# Nanobody variants against a putative peptidoglycan binding domain

The target was the putative peptidoglycan binding domain-containing protein from Eubacteriales.

Target sequence: MVCRRRILRIGNWGDDVAILQNTLASLDYYTGPIDGIFGPLTRQAVMRLQADNGLVPDGIVGPLTYNVIDQLVP

Starting nanobody, numbered sequentially along the chain: EVQLVESGGRLVRTGGSLRLSCAASGRLSDDITFGWFRQAPGKEREVVAAIFASSDYAWHADFVKGRFTISRDNAKNTVYLQMNSLKPEDTAVYYCAANLIDPDDRETVYWGQGTQVTVSS

A model of the two together, with the target as the first chain:
């Protein structure tokens, strides 16, 4: 069973944001610091990933975006 | 539930302009993002632009920057795509989409039926 991951958006911070940033960097979407702060660069990276994968690029990591990330990361 | 109805697609010549409309109805929220997508025959659907319901923020794909502009009339719940400097490669069915995230963290995407845009030489 997978615990629910909180929805991440600009202004959020914490370990889950840092994990997201590292994952986006490994997928070549994020070039900013892995600082656990969901800022404009993190939002831009999420939007690019969303656009590339047929999602509405809202810059918000919800269930649809997590599912895409899970499929892209072995 | 949300319903989306696109309109405005037609045949235009290269270099021409066209404005698409997407009328949204139903249960809308402040945490909604609208998008325009397109799909040409034999190609995958691709996002063209997006706009947030309660901000000035708009996003445009690189291949349409400077040519297409997404906008929203908040009073009418209508989203527009102004398309200028049209090229034959812009020929596609254009779809409106809405992504809603409700307070219970449910995420739902609604799609319109699409409107055909054809750009001729």
């Amino acid at each position: 069973m997978v615990c629910r991951r909180r929805i991440l958006r600009i202004g959020n911070w914490g370990d889950d944001v840092a994990i997201l940033q590292n994952t986006l960097a490994s997928l070549d979407y994020y070039t900013g610091p892995i600082d656990g702060i969901f800022g404009p660069l993190t939002r831009q990276a999420v939007m690019r990933l969303q656009a590339d994968n047929g999602l509405v690029p809202d810059g918000i990591v919800g269930p649809l975006t997590y599912n895409v990330i899970d499929q892209l990361v072995p | 539930e949300v319903q989306l109805v696109e309109s405005g697609g037609r045949l235009v010549r290269t270099g021409g302009s066209l404005r698409l409309s997407c009328a949204a109805s139903g249960r809308l929220s402040d945490d909604i993002t609208f998008g325009w997508f397109r799909q040409a025959p034999g190609k995958e659907r691709e996002v063209v632009a997006a706009i947030f319901a309660s901000s000035d923020y708009a996003w445009h794909a690189d291949f349409v920057k400077g040519r297409f502009t997404i906008s929203r009339d908040n009073a009418k719940n209508t989203v527009y795509l102004q398309m200028n400097s049209l090229k034959p490669e812009d020929t596609a069915v254009y779809y409106c989409a809405a992504n809603l995230i409700d307070p219970d963290d449910r995420e739902t995407v609604y799609w319109g039926q699409g409107t055909q845009v054809t750009v001729s030489s």

All structures and effects described here were computed, and none was confirmed by experiment.

## Trial 1: W59F

W59F, in the binder's CDR2, was predicted to impair binding. The tryptophan had rested against target M47, A51 and P57, whereas the variant could not be placed reliably. Phenylalanine is aromatic but smaller, and it probably covered too little of this nonpolar patch.

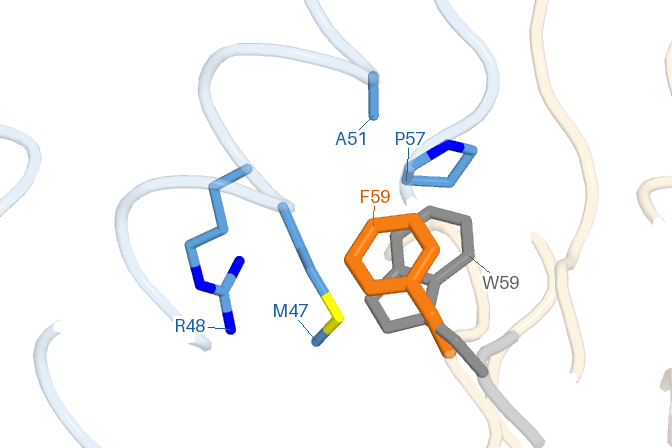
W59F, with the old side chain in gray, the new one in orange, and target M47, R48, A51 and P57 in blue. Dashes in these pictures mark polar contacts in a single prediction; the discussion ignores those that don't recur across predictions.

## Trial 2: E107L

The CDR3 mutation E107L weakened the modelled interaction. Binder E107 had lain along target G62, P63 and L64 and hydrogen-bonded to the L64 backbone, although it sat near the like charge of target D58. The variant had no well-defined binding mode. Leucine cannot make that hydrogen bond, a loss that may have outweighed any relief from repulsion.

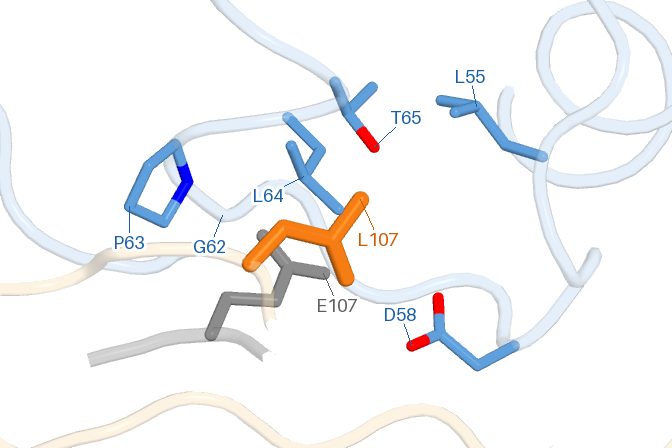
E107L overlaid on the earlier design's pose, with target L55, D58 and G62 to T65.

## Trial 3: I101V

With I101V in CDR3, the nanobody was a poorer predicted binder. The isoleucine had made a nonpolar contact with target I60. Valine is one carbon shorter and may have reached that surface less well, but the variant's placement was too uncertain to show this.

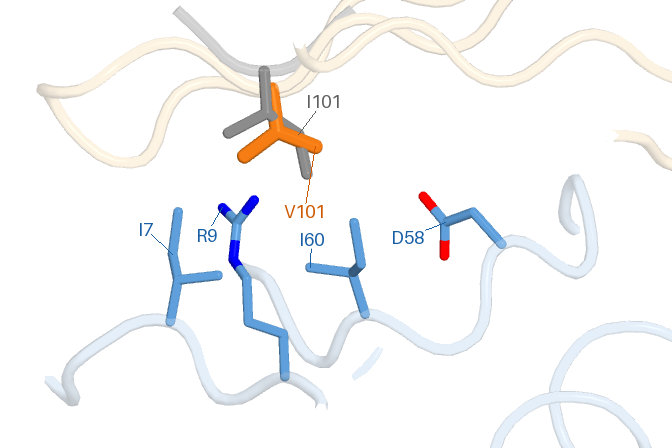
I101V beside target I7, R9, D58 and I60.

## Trial 4: T33S/F34P/Y57D

Together, T33S/F34P/Y57D were predicted to impair binding. In CDR1, T33 had touched target V56 and D58 while F34 had no consistent partner, and in CDR2, Y57 had leaned on target R43 and M47. No dependable complex emerged. Reduced packing or a backbone distorted by proline could have been responsible, but the effects were not separable.

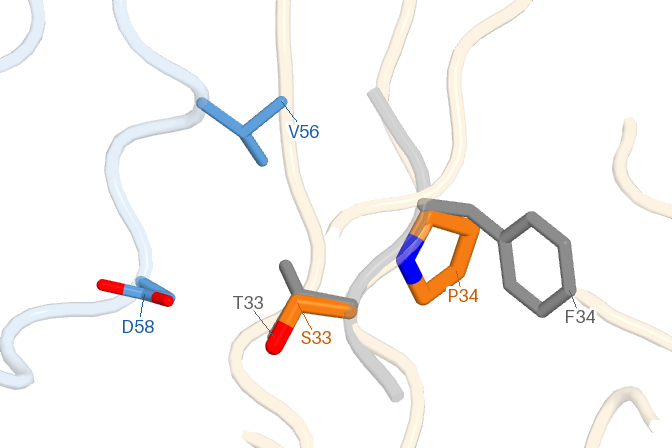
T33S and F34P overlaid on the earlier design's pose, with target V56 and D58.

## Trial 5: F52E/Y57S/E107R

The combination F52E/Y57S/E107R gave a weaker modelled interaction. It removed two CDR2 rings, F52 from against target R43 and D58 and Y57 from against target R43 and M47, along with the glutamate that bonded to the target's L64 backbone. Arginine might in principle complement target D58, but the variant had no reliable placement, and no single mutation could be blamed.

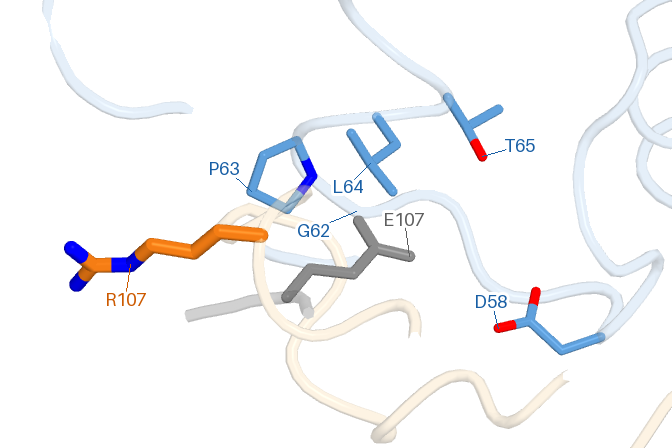
E107R overlaid on the earlier design's pose, with target D58 and G62 to T65.

## Trial 6: A50E

A50E, in CDR2, produced a poorer predicted binder. The alanine methyl group had sat against target P57, and with glutamate the arrangement of the complex became uncertain. A longer, charged side chain was probably hard to accommodate at this close nonpolar contact.

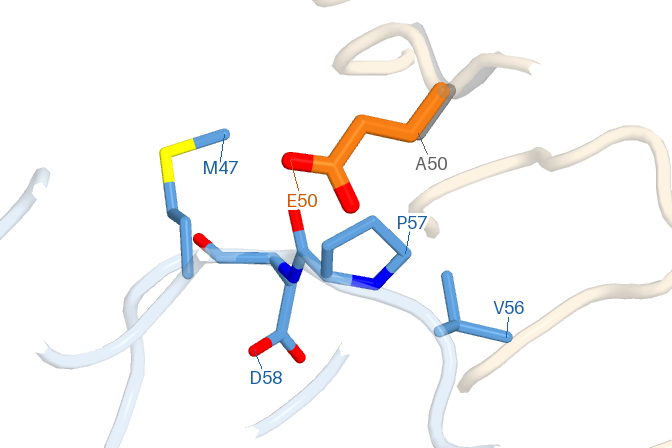
A50E overlaid on the earlier design's pose, with target M47, V56, P57 and D58.

## Trial 7: A50V/F52L/D105E

After A50V/F52L/D105E, the modelled interaction was weaker. Binder A50 had contacted target P57, binder F52 had met target R43 and D58, and D105 in CDR3 had touched target I7. No new contacts could be assigned with confidence. Crowding by valine would be consistent with A50E, although the other mutations may also have contributed.

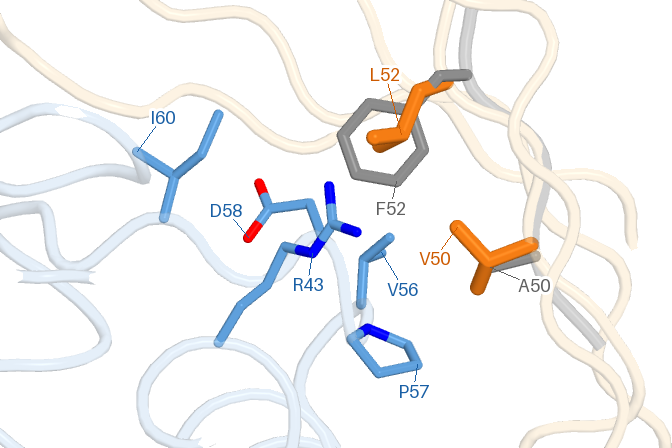
F52L and A50V with target R43, V56, P57, D58 and I60.

## Trial 8: V109I

V109I, in CDR3, left predicted binding about the same. Valine had only grazed target L64, whereas isoleucine settled against both L55 and L64. Elsewhere, binder D105 gained a salt bridge with target R4, and binder I101 lost its contact with target I60. These changes may have offset one another, and the mutation was not kept.

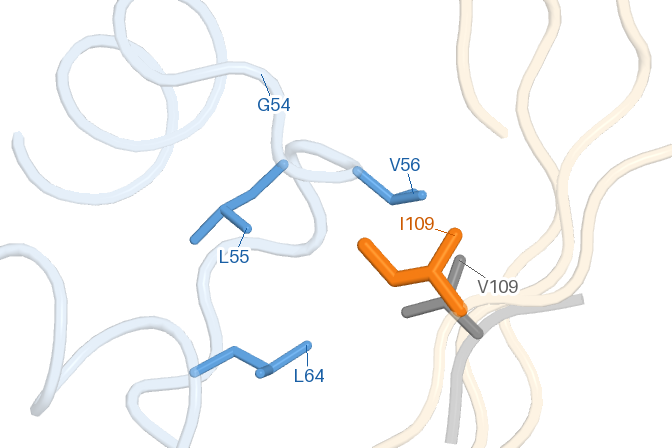
V109I near target G54, L55, V56 and L64.

## Trial 9: A50F

A50F was predicted to impair binding. A bulky ring replaced the methyl group that had met target P57, and the variant could not be positioned with any certainty. Since both a charged and a hydrophobic replacement had fared poorly, limited space was the likeliest explanation. The starting sequence remained the working design.

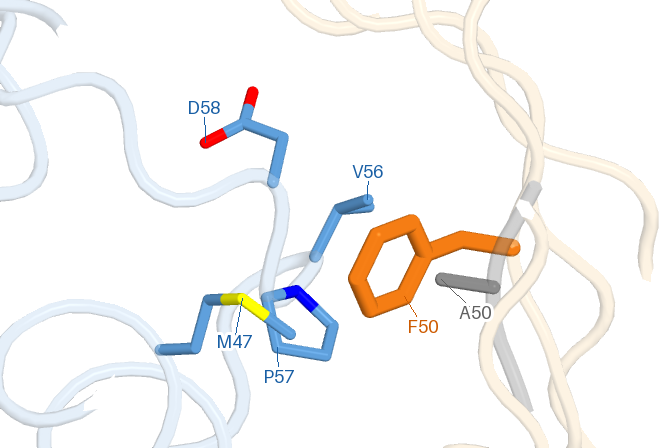
A50F with target M47, V56, P57 and D58.

## Trial 10: D105G

D105G was predicted to improve binding and entered the working design. The aspartate had rested on target I7, while glycine only brushed target I7 and P63, so the contacts did not explain the gain. Glycine may have eased the CDR3 backbone into a better conformation or avoided the cost of partly burying a charge.

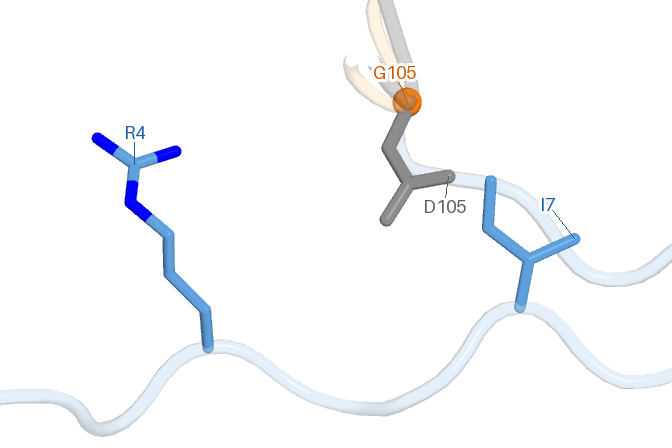
D105G near target R4 and I7.

## Trial 11: D31W/Y57M/N99R

D31W/Y57M/N99R made a far poorer predicted binder than the working design. D31 in CDR1 had formed a salt bridge with target R9, and binder Y57 had covered target R43 and M47. N99 in CDR3 had touched target V56 and hydrogen-bonded to target D58. With contacts altered in all three loops and no credible complex to inspect, the loss could not be traced to one mutation.

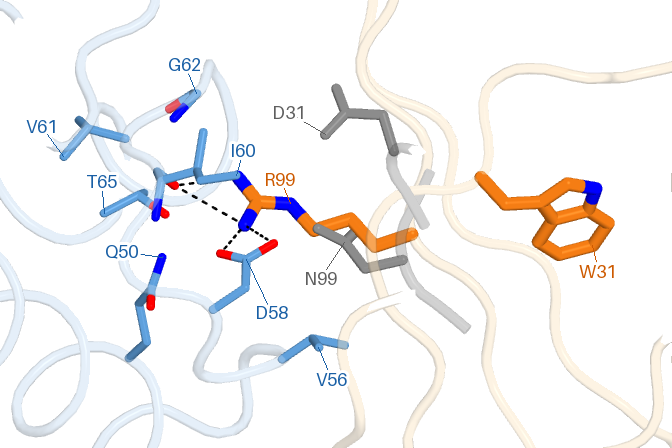
N99R and D31W with target residues including Q50, V56, D58 and I60.

## Trial 12: N99K

With N99K, the modelled interaction was essentially unchanged. Lysine kept the contact with target V56 and lay against target D58, replacing the hydrogen bond with a salt bridge. The close approach of binder E107 to that same aspartate also disappeared. The cost of removing water from lysine may have cancelled the better charge pairing, and the working design retained N99.

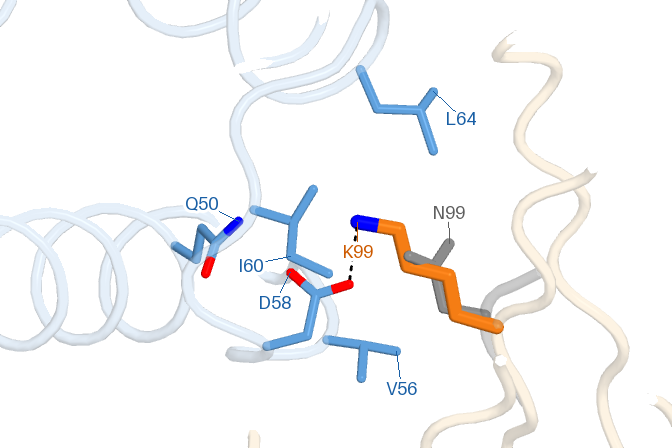
N99K among target Q50, V56, D58, I60 and L64.

## Trial 13: W59V

W59V made the modelled interaction much weaker. The indole had spanned target M47, A51 and P57, and without it the nanobody found no clear position. Valine is hydrophobic but small. Together with W59F, this suggested that the patch needed the breadth of tryptophan more than hydrophobicity alone.

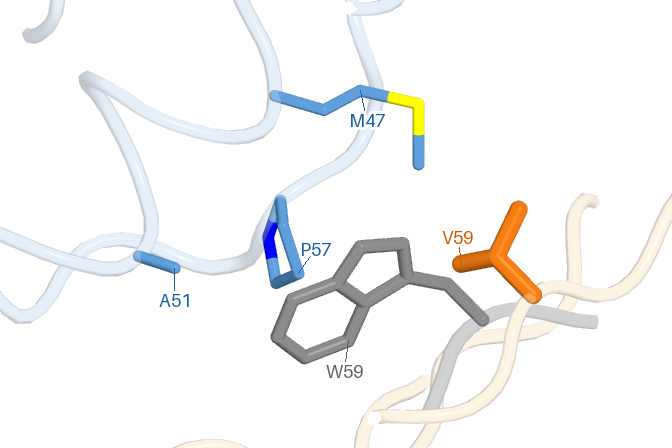
W59V beside target M47, A51 and P57.

## Trial 14: G105Y

G105Y yielded a poorer predicted binder. Where glycine had only skimmed target I7 and P63, tyrosine made a fuller contact with I7, as aspartate once had. Glycine had thus outperformed both, suggesting that loop freedom or lack of bulk mattered more here than added contact.

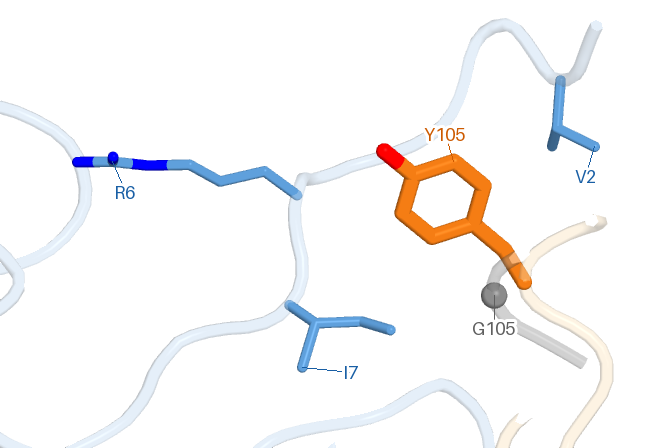
G105Y near target V2, R6 and I7.

## Trial 15: E107M

E107M was predicted to impair binding severely. The glutamate had contacted target P63 and L64 and hydrogen-bonded to the L64 backbone, while the variant's binding mode was unresolved. Methionine has a similar reach but is a poor hydrogen-bond acceptor. As with E107L, the carboxylate appeared to be worth keeping despite nearby target D58.

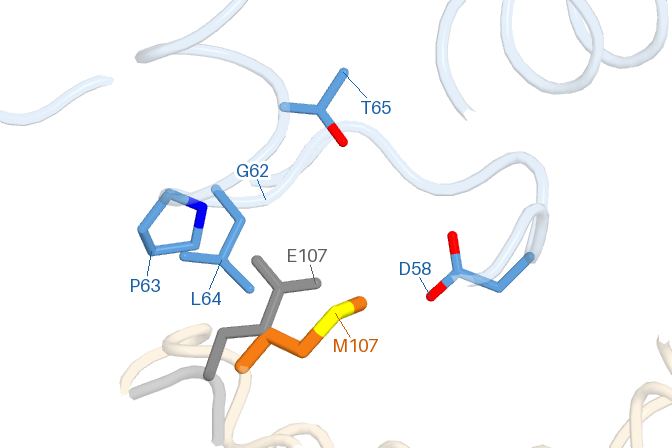
E107M overlaid on the earlier design's pose, with target D58 and G62 to T65.

## Trial 16: F52E

On its own, F52E strengthened the modelled interaction, and it was carried forward. The ring's contacts with target R43 and D58 gave way to a salt bridge with target R9. Either the new charge pair or the removal of a bulky ring from charged surroundings could have helped. The loss in trial 5 therefore probably arose from the accompanying mutations, although that variant also lacked D105G.

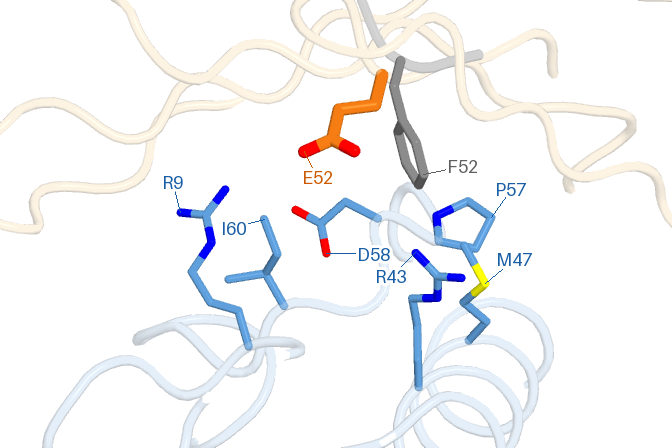
F52E with target R9, R43, M47, P57, D58 and I60.

## Trial 17: E52L

E52L made no appreciable difference to predicted binding, so the working design kept glutamate. Leucine gave up the salt bridge with target R9 and lay against target D58 instead. The salt bridge was evidently dispensable, and the earlier gain may have owed more to replacing phenylalanine with something smaller and more flexible.

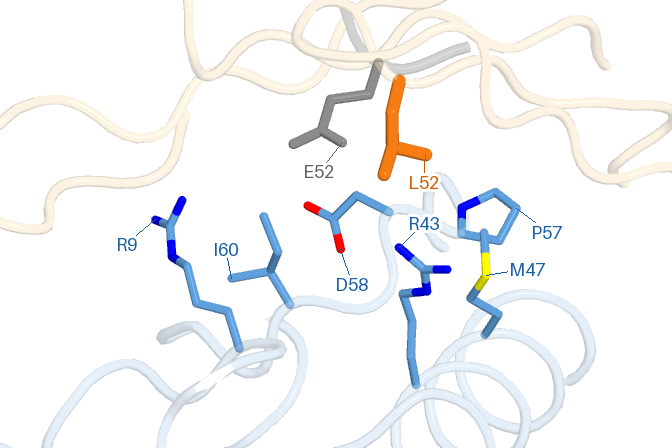
E52L with target R9, R43, M47, P57, D58 and I60.

## Trial 18: E52L/A53W/I101Y

E52L/A53W/I101Y gave a better predicted binder, which became the working design. Binder L52 again traded the salt bridge with target R9 for contact with target D58, and neither alanine nor tryptophan at CDR2 position 53 engaged the target consistently. Binder Y101 preserved the contact with target I60, extended to target I7 and hydrogen-bonded to target D58. In the framework, F37 lost its contact with target G54.

Tyrosine offered a ring for the two isoleucines and a hydroxyl suited to the aspartate. Because E52L alone had been neutral, I101Y was a plausible source of the gain, but its effect was not separated from that of A53W.

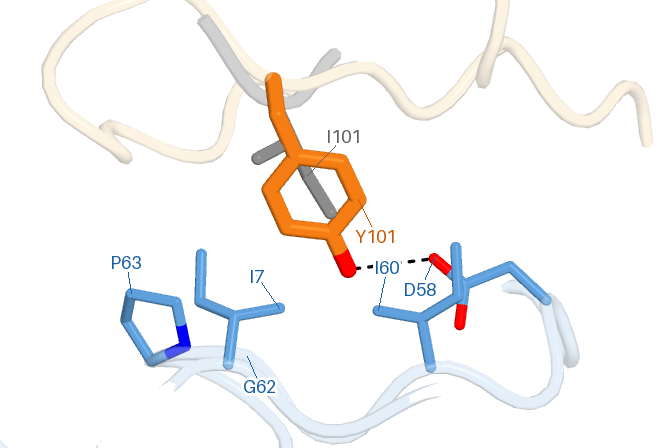
I101Y among target I7, D58, I60, G62 and P63.

## Final design: F52L/A53W/I101Y/D105G

The best design overall differed from the start by F52L/A53W/I101Y/D105G. It was a far better predicted binder, and its interface was modelled with confidence.

Final sequence: EVQLVESGGRLVRTGGSLRLSCAASGRLSDDITFGWFRQAPGKEREVVAAILWSSDYAWHADFVKGRFTISRDNAKNTVYLQMNSLKPEDTAVYYCAANLYDPDGRETVYWGQGTQVTVSS

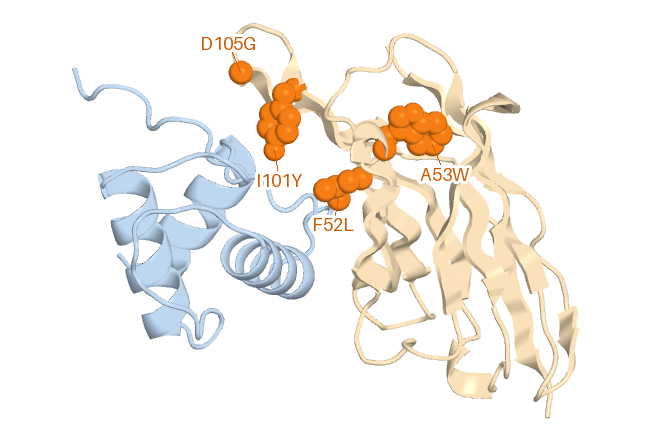
The final complex, with the target in pale blue, the binder in pale orange and the side chains that differ from the start as orange spheres.

## What the predictions favored

The predictions favored close nonpolar coverage of target M47, A51 and L55 to P57. The binder supplied it through W59 and A50, supported by T33 and by framework F37 and V47, the last two of which were never varied. Position 59 did best with a broad tryptophan, and position 50 with a small alanine.

Polar contacts surrounded this patch. Binder E107 hydrogen-bonded to the target's L64 backbone, and binder N99 and Y101 both bonded to target D58, with lysine an equal alternative at 99. Binder D31 paired with target R9, while binder Y57 lay on target R43 and M47 and, in the final complex, bonded to target Q44. D31, T33 and Y57 were mutated only in combinations, so their individual importance remained uncertain. Glycine was preferred at binder position 105, and leucine or glutamate at 52.

On the binder, the predictions argued against shrinking W59, enlarging A50, shortening residue 101 to valine, placing a bulky ring at 105, or exchanging E107 for a hydrophobic residue. An extra contact or salt bridge was not in itself enough to improve predicted binding.